Q: A phenylalanine sits on a helix of the target, a response regulatory domain-containing protein from Alphaproteobacteria. How does the 63-residue starting minibinder meet it?

Target: MQIGVETSRAIENKRIFVVDDDEIIRAALQFMLHDENETHEVPGLQPAFAKAAESKPDLILLAASIVQGEGVSVLSQIRERIPGAKILVVADSVKDEIARQCLASGAHGVLAKPLTIESVREKVDVLLGRRVGFAIPLTVLKTP

Starting binder: PTYPEMYRRIMRLFKAYWEAIGAGFEEFMEDYDRVDRAFDEYMRTPDEREFLRLFYEFLRKHL

Modelled complex:
């Protein structure tokens, strides 16, 4: 059984790195984004830099916990080493101090809990230039 | 990876996490079993509507 097959084949191969040490969140985000993007789970920043040297991402979903642990200089490092990649920070709330610090330091957006398929795909599509009007076919939810 | 492979991995990770915590595991397993039954039915008769509805509700609650 295939879901979203026809539109997935026609979509420009936008490459997304999901950079988070929380394996559950990484896997869930991959599930939500897999149909319309080339997604790669990456457990931390150093593996992300190594992988980017081989295949540059268009968008990086970056766990706020990594920024908490390493400092907001992480954002500068990403911009220097992976120029052109958009940065979407995954945080518990848009009101979190770390989310505000990330935006001030150059992140292009914040993706806050609850991480729903609607909110995740919308934020990603905006940053990838697909615009808010991009519609996920409801056939997956309406009929088998 | 395929949707079944991704689903199974996600559910395995959730179960391991709640098993390690212990508290709340029984309540979690009620939600787990409900979604997993819908997944089994989806794999037999491809009606993904109910499976995806329950799985997204599960993720909304536990993620």
């Amino acid at each position: 059984m295939q879901i979203g097959v026809e539109t997935s084949r026609a979509i420009e191969n936008k490459r997304i790195f999901v950079v988070d040490d929380d394996e559950i969140i990484r896997a869930a985000l991959q599930f939500m984004l897999h149909d319309e993007n080339e997604t790669h789970e990456v457990p931390g920043l150093q593996p992300a830099f190594a992988k980017a040297a081989e295949s540059k991402p268009d968008l990086i979903l970056l766990a706020a916990s990594i920024v908490q642990g390493e400092g907001v200089s992480v954002l500068s490092q990403i911009r220097e080493r992976i120029p052109g990649a958009k940065i979407l920070v995954v945080a518990d709330s848009v009101k979190d101090e770390i989310a505000r610090q990330c935006l001030a330091s150059g992140a292009h957006g914040v993706l806050a809990k609850p991480l729903t398929i609607e909110s995740v795909r919308e934020k990603v599509d905006v940053l990838l230039g697909r615009r808010v009007g991009f519609a996920i076919p409801l056939t997956v939810l309406k009929t088998p | 990876p395929t949707y079944p492979e991704m689903y199974r991995r996600i559910m395995r990770l959730f179960k391991a996490y709640w098993e390690a915590i212990g508290a709340g595991f029984e309540e979690f397993m009620e939600d787990y079993d409900r979604v997993d039954r819908a997944f089994d039915e989806y794999m037999r008769t491809p009606d993904e509507r109910e499976f995806l509805r329950l799985f997204y509700e599960f993720l909304r609650k536990h993620l």

A: The binder's first and third helices gather around that residue, Phe31. All structures and outcomes here are computed predictions, judged at the interface, rather than measurements.

Q: What does Tyr3→Ile do? This first-helix tyrosine touches the target's Ile3 and Phe31 and hydrogen-bonds to its Asp35.

A: The mutant scores far above the start and becomes the current lead. The isoleucine rests against target Phe31 and His34, and binder Leu59 reaches target Met32. Better nonpolar packing probably outweighs the lost hydrogen bonds to target Asp35 and His34.

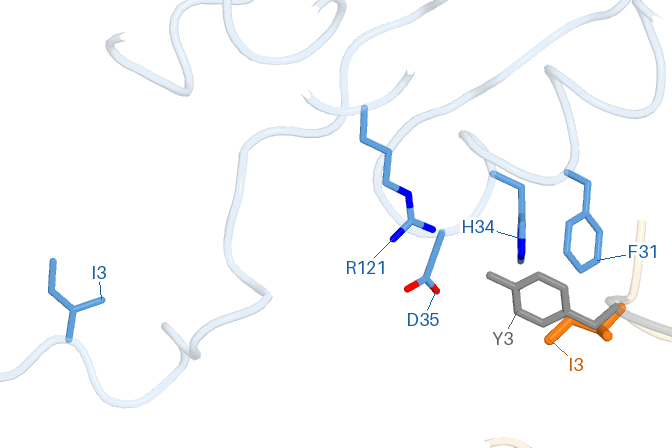
Tyr3→Ile near target Phe31, His34 and Asp35, with the old side chain gray, the new one orange and target residues blue. In every panel, a dashed line is a polar contact in that particular model; a bond that most other predictions lack is treated as absent in the text.

Q: What about Arg9→Gln/Leu63→Phe? Arg9 forms salt bridges with target Glu23 and Glu41, while terminal Leu63 touches target Ile25, Ala28 and Leu115.

A: It is predicted to bind far worse. No reliable pose emerges, so contacts cannot explain the loss.

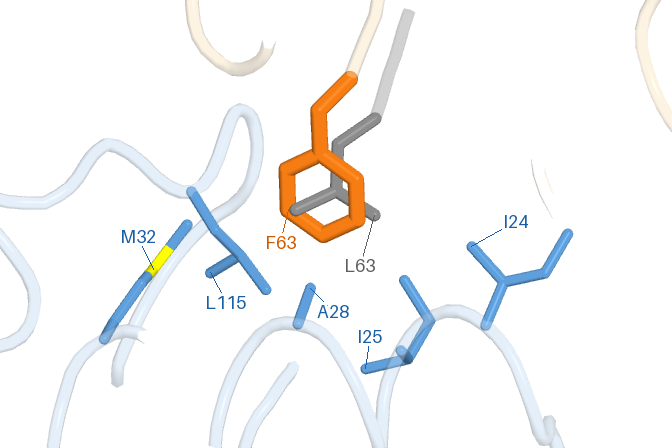
Leu63→Phe near target Ile25, Ala28 and Leu115.

Q: And Arg9→Lys/Ile10→Val/Phe14→Asp/Phe55→Tyr? Besides the bridging arginine, this replaces Ile10 on target Ala27 and Phe31, Phe14 on target Ile24, and Phe55 on target Phe31.

A: The calculation strongly disfavors it and leaves its placement uncertain. A charge beside nonpolar Ile24 may be costly, but no substitution is isolated.

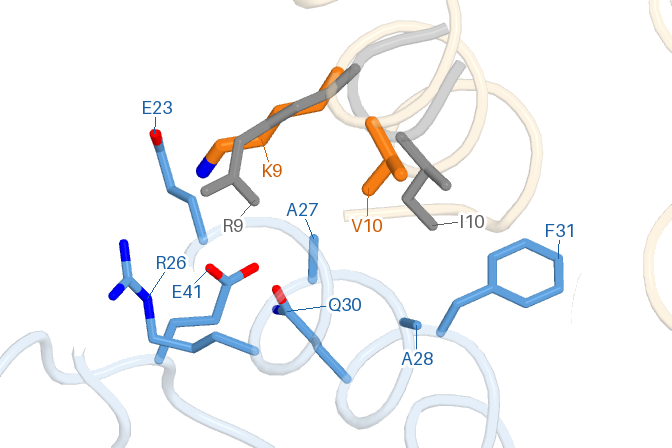
Arg9→Lys/Ile10→Val laid onto the lead's pose, near target Glu23, Ala27, Phe31 and Glu41.

Q: How does Ile10→Leu/Leu63→Trp fare, changing residues that touch target Phe31 and Leu115, respectively?

A: It scores far below the current lead. Tryptophan hydrogen-bonds to the backbone of Leu115, but binder positions 3, 10 and 52 all lose Phe31. The added bond apparently cannot repay that central packing.

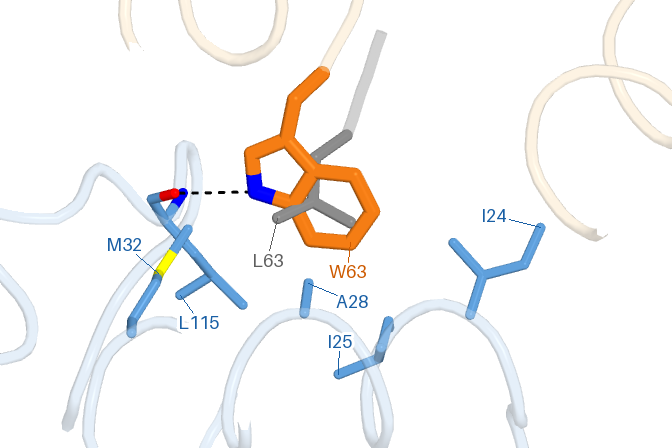
Leu63→Trp near target Ile24, Ile25, Ala28 and Leu115.

Q: What of Leu63→Tyr alone, where leucine meets target Ile25, Ala28 and Leu115?

A: It is predicted to weaken binding greatly, with no dependable pose. An aromatic ring may be too bulky here, which would fit the phenylalanine and tryptophan mutants too.

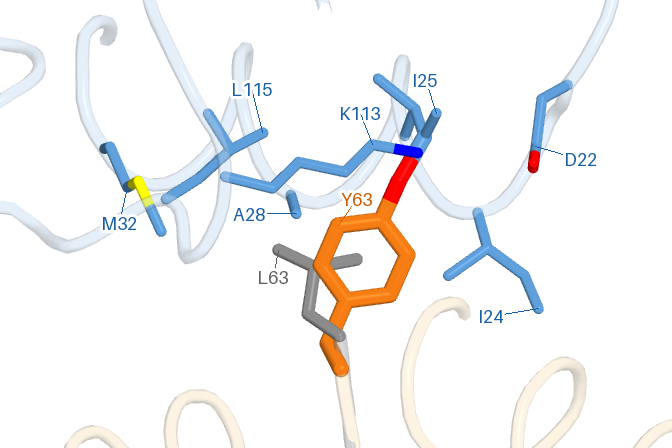
Leu63→Tyr near target Ile25, Ala28 and Leu115.

Q: And Glu19→Lys, at a first-helix position without lasting target contact?

A: It scores about level, so the lead stays. Lysine finds no steady partner either, probably why the charge reversal matters little.

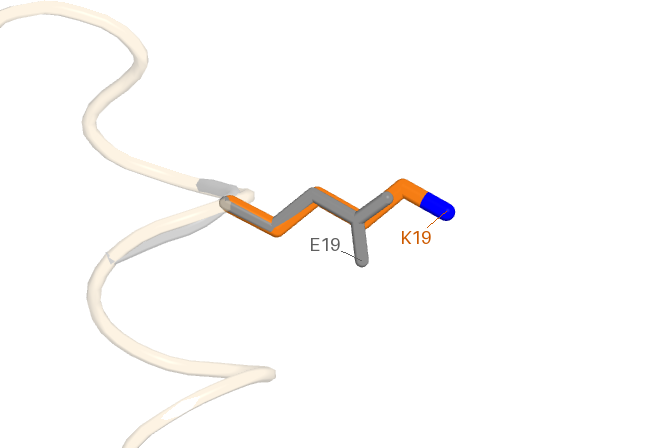
Glu19→Lys, with the old binder laid onto the new pose and no target residue close enough to draw.

Q: What about Tyr17→Arg/Arg60→Ala? Tyr17 lies against target Ile24; third-helix Arg60 touches target Thr116 and pairs with target Glu118.

A: This mutant is predicted to bind better and becomes the current lead. Arg17 keeps Ile24 and adds a salt bridge to target Asp22, while Ala60 keeps only Thr116. Arginine's long stem and charged tip plausibly suit that nonpolar and acidic edge, though either substitution could be responsible.

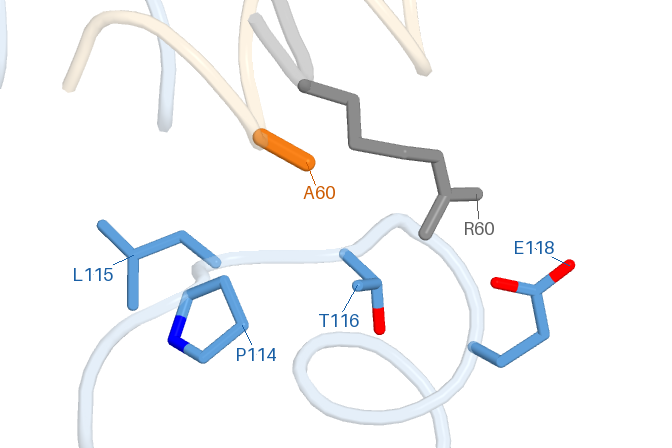
Arg60→Ala near target Thr116 and Glu118.

Q: How about Phe14→Met/Glu30→Arg/Pro46→Gly/Glu48→Lys? Of these, only Phe14 steadily touches the target, at Ile24.

A: The calculation favors it, and all four substitutions join the current lead. Met14 still meets Ile24, the others form no steady contacts, and binder Leu63 loses some packing. The contacts do not explain the gain.

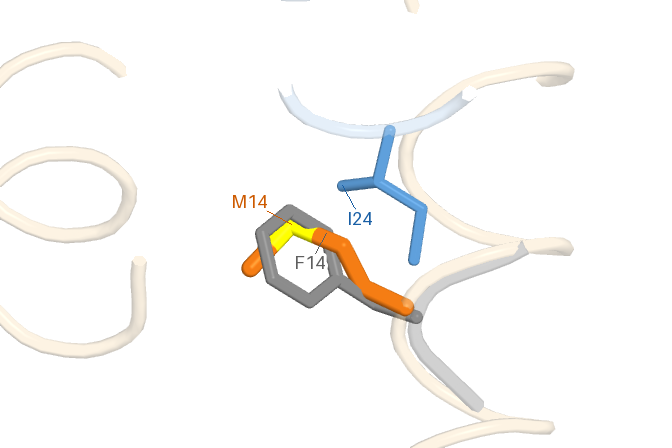
Phe14→Met beside target Ile24.

Q: And Ile10→Met/Phe55→His/Tyr56→Gln/Ala60→Tyr? The first three touch target Phe31, Tyr56 also meets target Met32 and Ile117, and Ala60 touches target Thr116.

A: It scores far below the lead. The binder shifts, Gln56 loses the tyrosine's partners, and binder Leu52 and Leu59 lose their packing. Disruption of the third helix's nonpolar face is a likely cause.

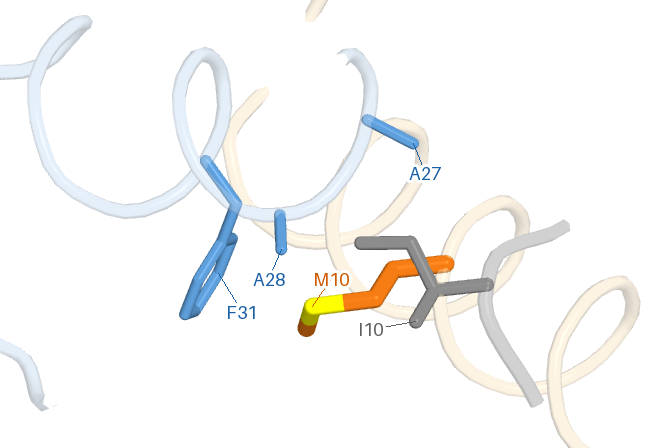
Ile10→Met near target Ala27, Ala28 and Phe31.

Q: What happens with Arg9→Asn, given the arginine's salt bridges to target Glu23 and Glu41?

A: Predicted binding is about unchanged, and the lead stays. Asn9 has no steady target contact, so those bridges seem to add little overall, perhaps because target Arg26 also repels the arginine.

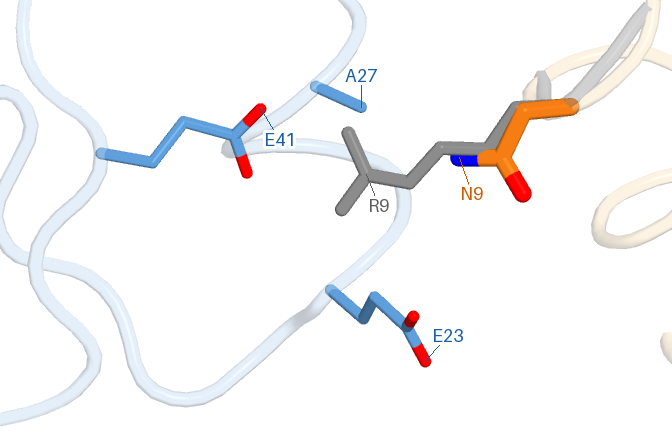
Arg9→Asn near target Glu23, Ala27 and Glu41.

Q: And Ile3→Leu/Arg9→His, replacing that arginine along with the isoleucine on target Phe31?

A: The calculation has no clear preference, so neither is kept. Leu3 holds Phe31, while His9 only grazes target Glu23 and Ala27. Either aliphatic side chain appears to serve at position 3.

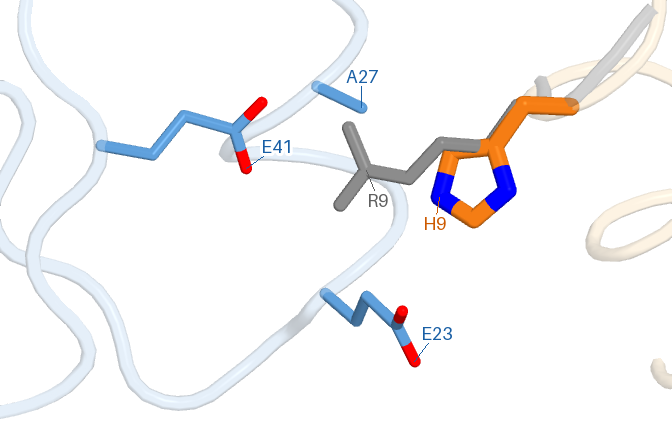
Arg9→His near target Glu23, Ala27 and Glu41.

Q: What does Ile10→Tyr do, where isoleucine sits against target Ala27 and Phe31?

A: It is predicted to weaken binding. Tyr10 meets target Ala27 and Ala28 but not Phe31, which binder Ile3 also loses. The ring probably fits poorly so close to the target helix.

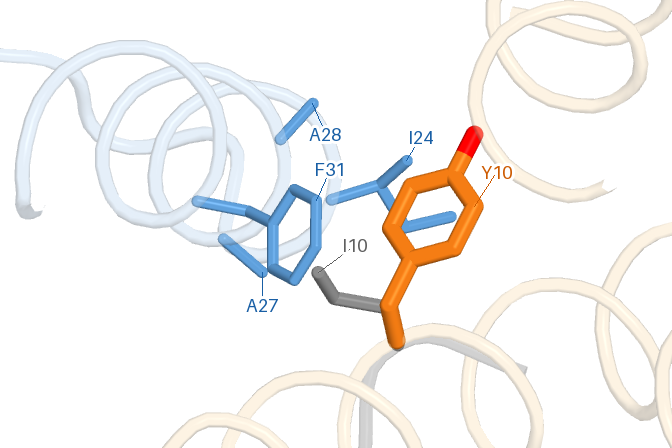
Ile10→Tyr near target Ala27, Ala28 and Phe31.

Q: And Leu63→Val? In the current lead, leucine touches target Ile25, and its backbone hydrogen-bonds to target Lys113.

A: It scores about the same and is not carried forward. Valine keeps both interactions and adds target Ile24, suggesting that a compact nonpolar residue suffices.

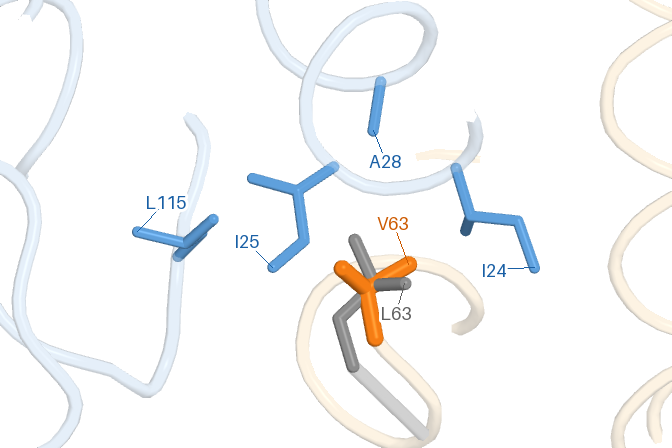
Leu63→Val near target Ile24 and Ile25.

Q: How does Ile3→Ser/Met6→Thr/Tyr56→Gln/Leu63→Val fare? The first three touch target Phe31, Met6 also meets target His34, and Leu63 touches target Ile25.

A: It is predicted to bind worse. Ser3 only brushes Phe31, Thr6 loses His34, and Gln56 exchanges the tyrosine's packing for target Thr116 and a hydrogen bond to the backbone of target Ile117. These polar side chains probably cover the nonpolar patch less well.

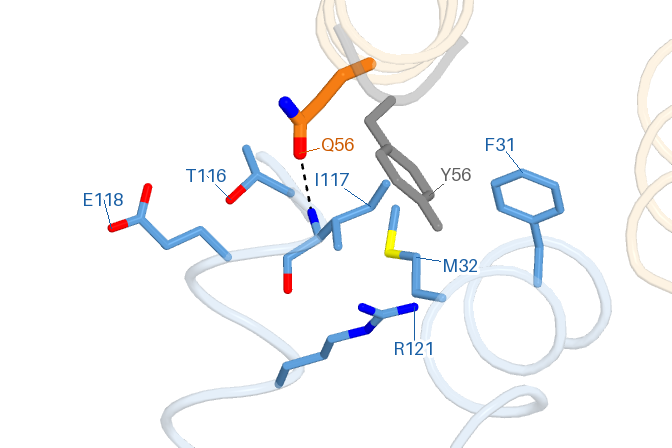
Tyr56→Gln near target Phe31, Met32, Thr116 and Ile117.

Q: What about Leu13→Val/Phe55→Asp/Leu59→Tyr/Leu63→Lys? On the target, Leu13 touches Glu23 and Ile24, Phe55 touches Phe31, Leu59 touches Ala28 and Met32, and Leu63 touches Ile25.

A: It is heavily disfavored by the calculation, which cannot place it reliably. Charges facing nonpolar surface are a plausible cause, but no single substitution can be blamed.

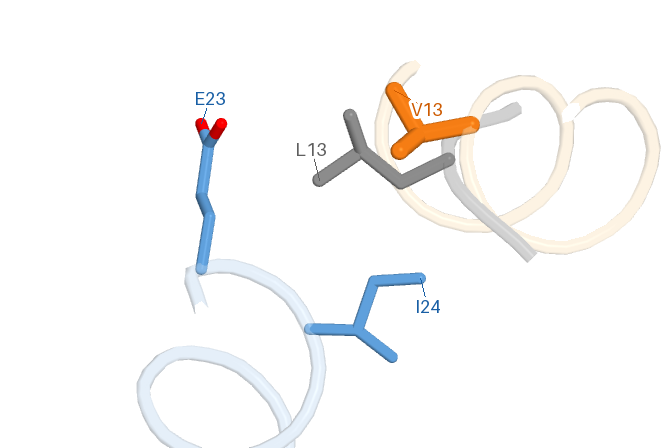
Leu13→Val laid onto the lead's pose, near target Glu23 and Ile24.

Q: And Arg8→Glu/Glu19→Lys, at first-helix positions with no regular target partner?

A: It scores on a par with the lead, which stays. Neither new residue engages the target steadily, likely leaving the interface undisturbed.

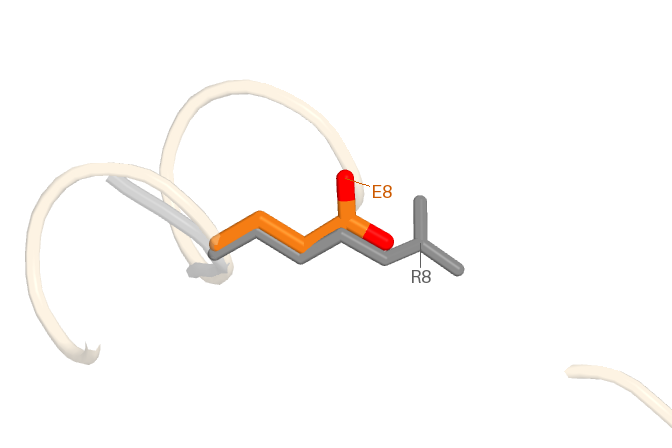
Arg8→Glu, with no target residue close enough to draw.

Q: Which design ranks highest overall?

A: The one carrying Tyr3→Ile/Phe14→Met/Tyr17→Arg/Glu30→Arg/Pro46→Gly/Glu48→Lys/Arg60→Ala. It scores far above the start, with a confidently predicted interface.

Its sequence: PTIPEMYRRIMRLMKARWEAIGAGFEEFMRDYDRVDRAFDEYMRTGDKREFLRLFYEFLAKHL

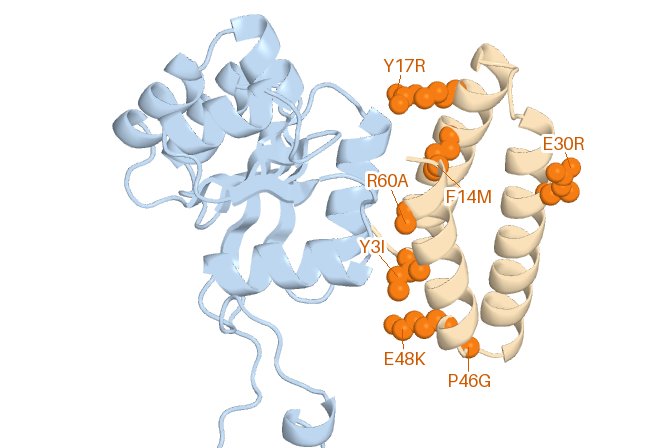
The whole final complex, with the target pale blue, the binder pale orange and side chains that differ from the start as orange spheres.

Q: So what does this target want from a binder?

A: The predictions favor a largely nonpolar surround for target Phe31: isoleucine or leucine at binder position 3, with Met6, Ile10, Leu52, Phe55 and Tyr56. Binder Leu59 extends this face over target Ala28 and Met32. Binder Leu13, Met14 and Arg17 cover target Ile24, and the arginine also pairs with target Asp22, although Met14 and Arg17 are favored only as parts of combined mutants. Position 63 suits leucine or valine, while the salt bridges at position 9 appear dispensable.

The predictions disfavor tyrosine at position 10, aromatic rings at 63, and combinations that put polar or charged side chains into the nonpolar face, even when a new hydrogen bond forms.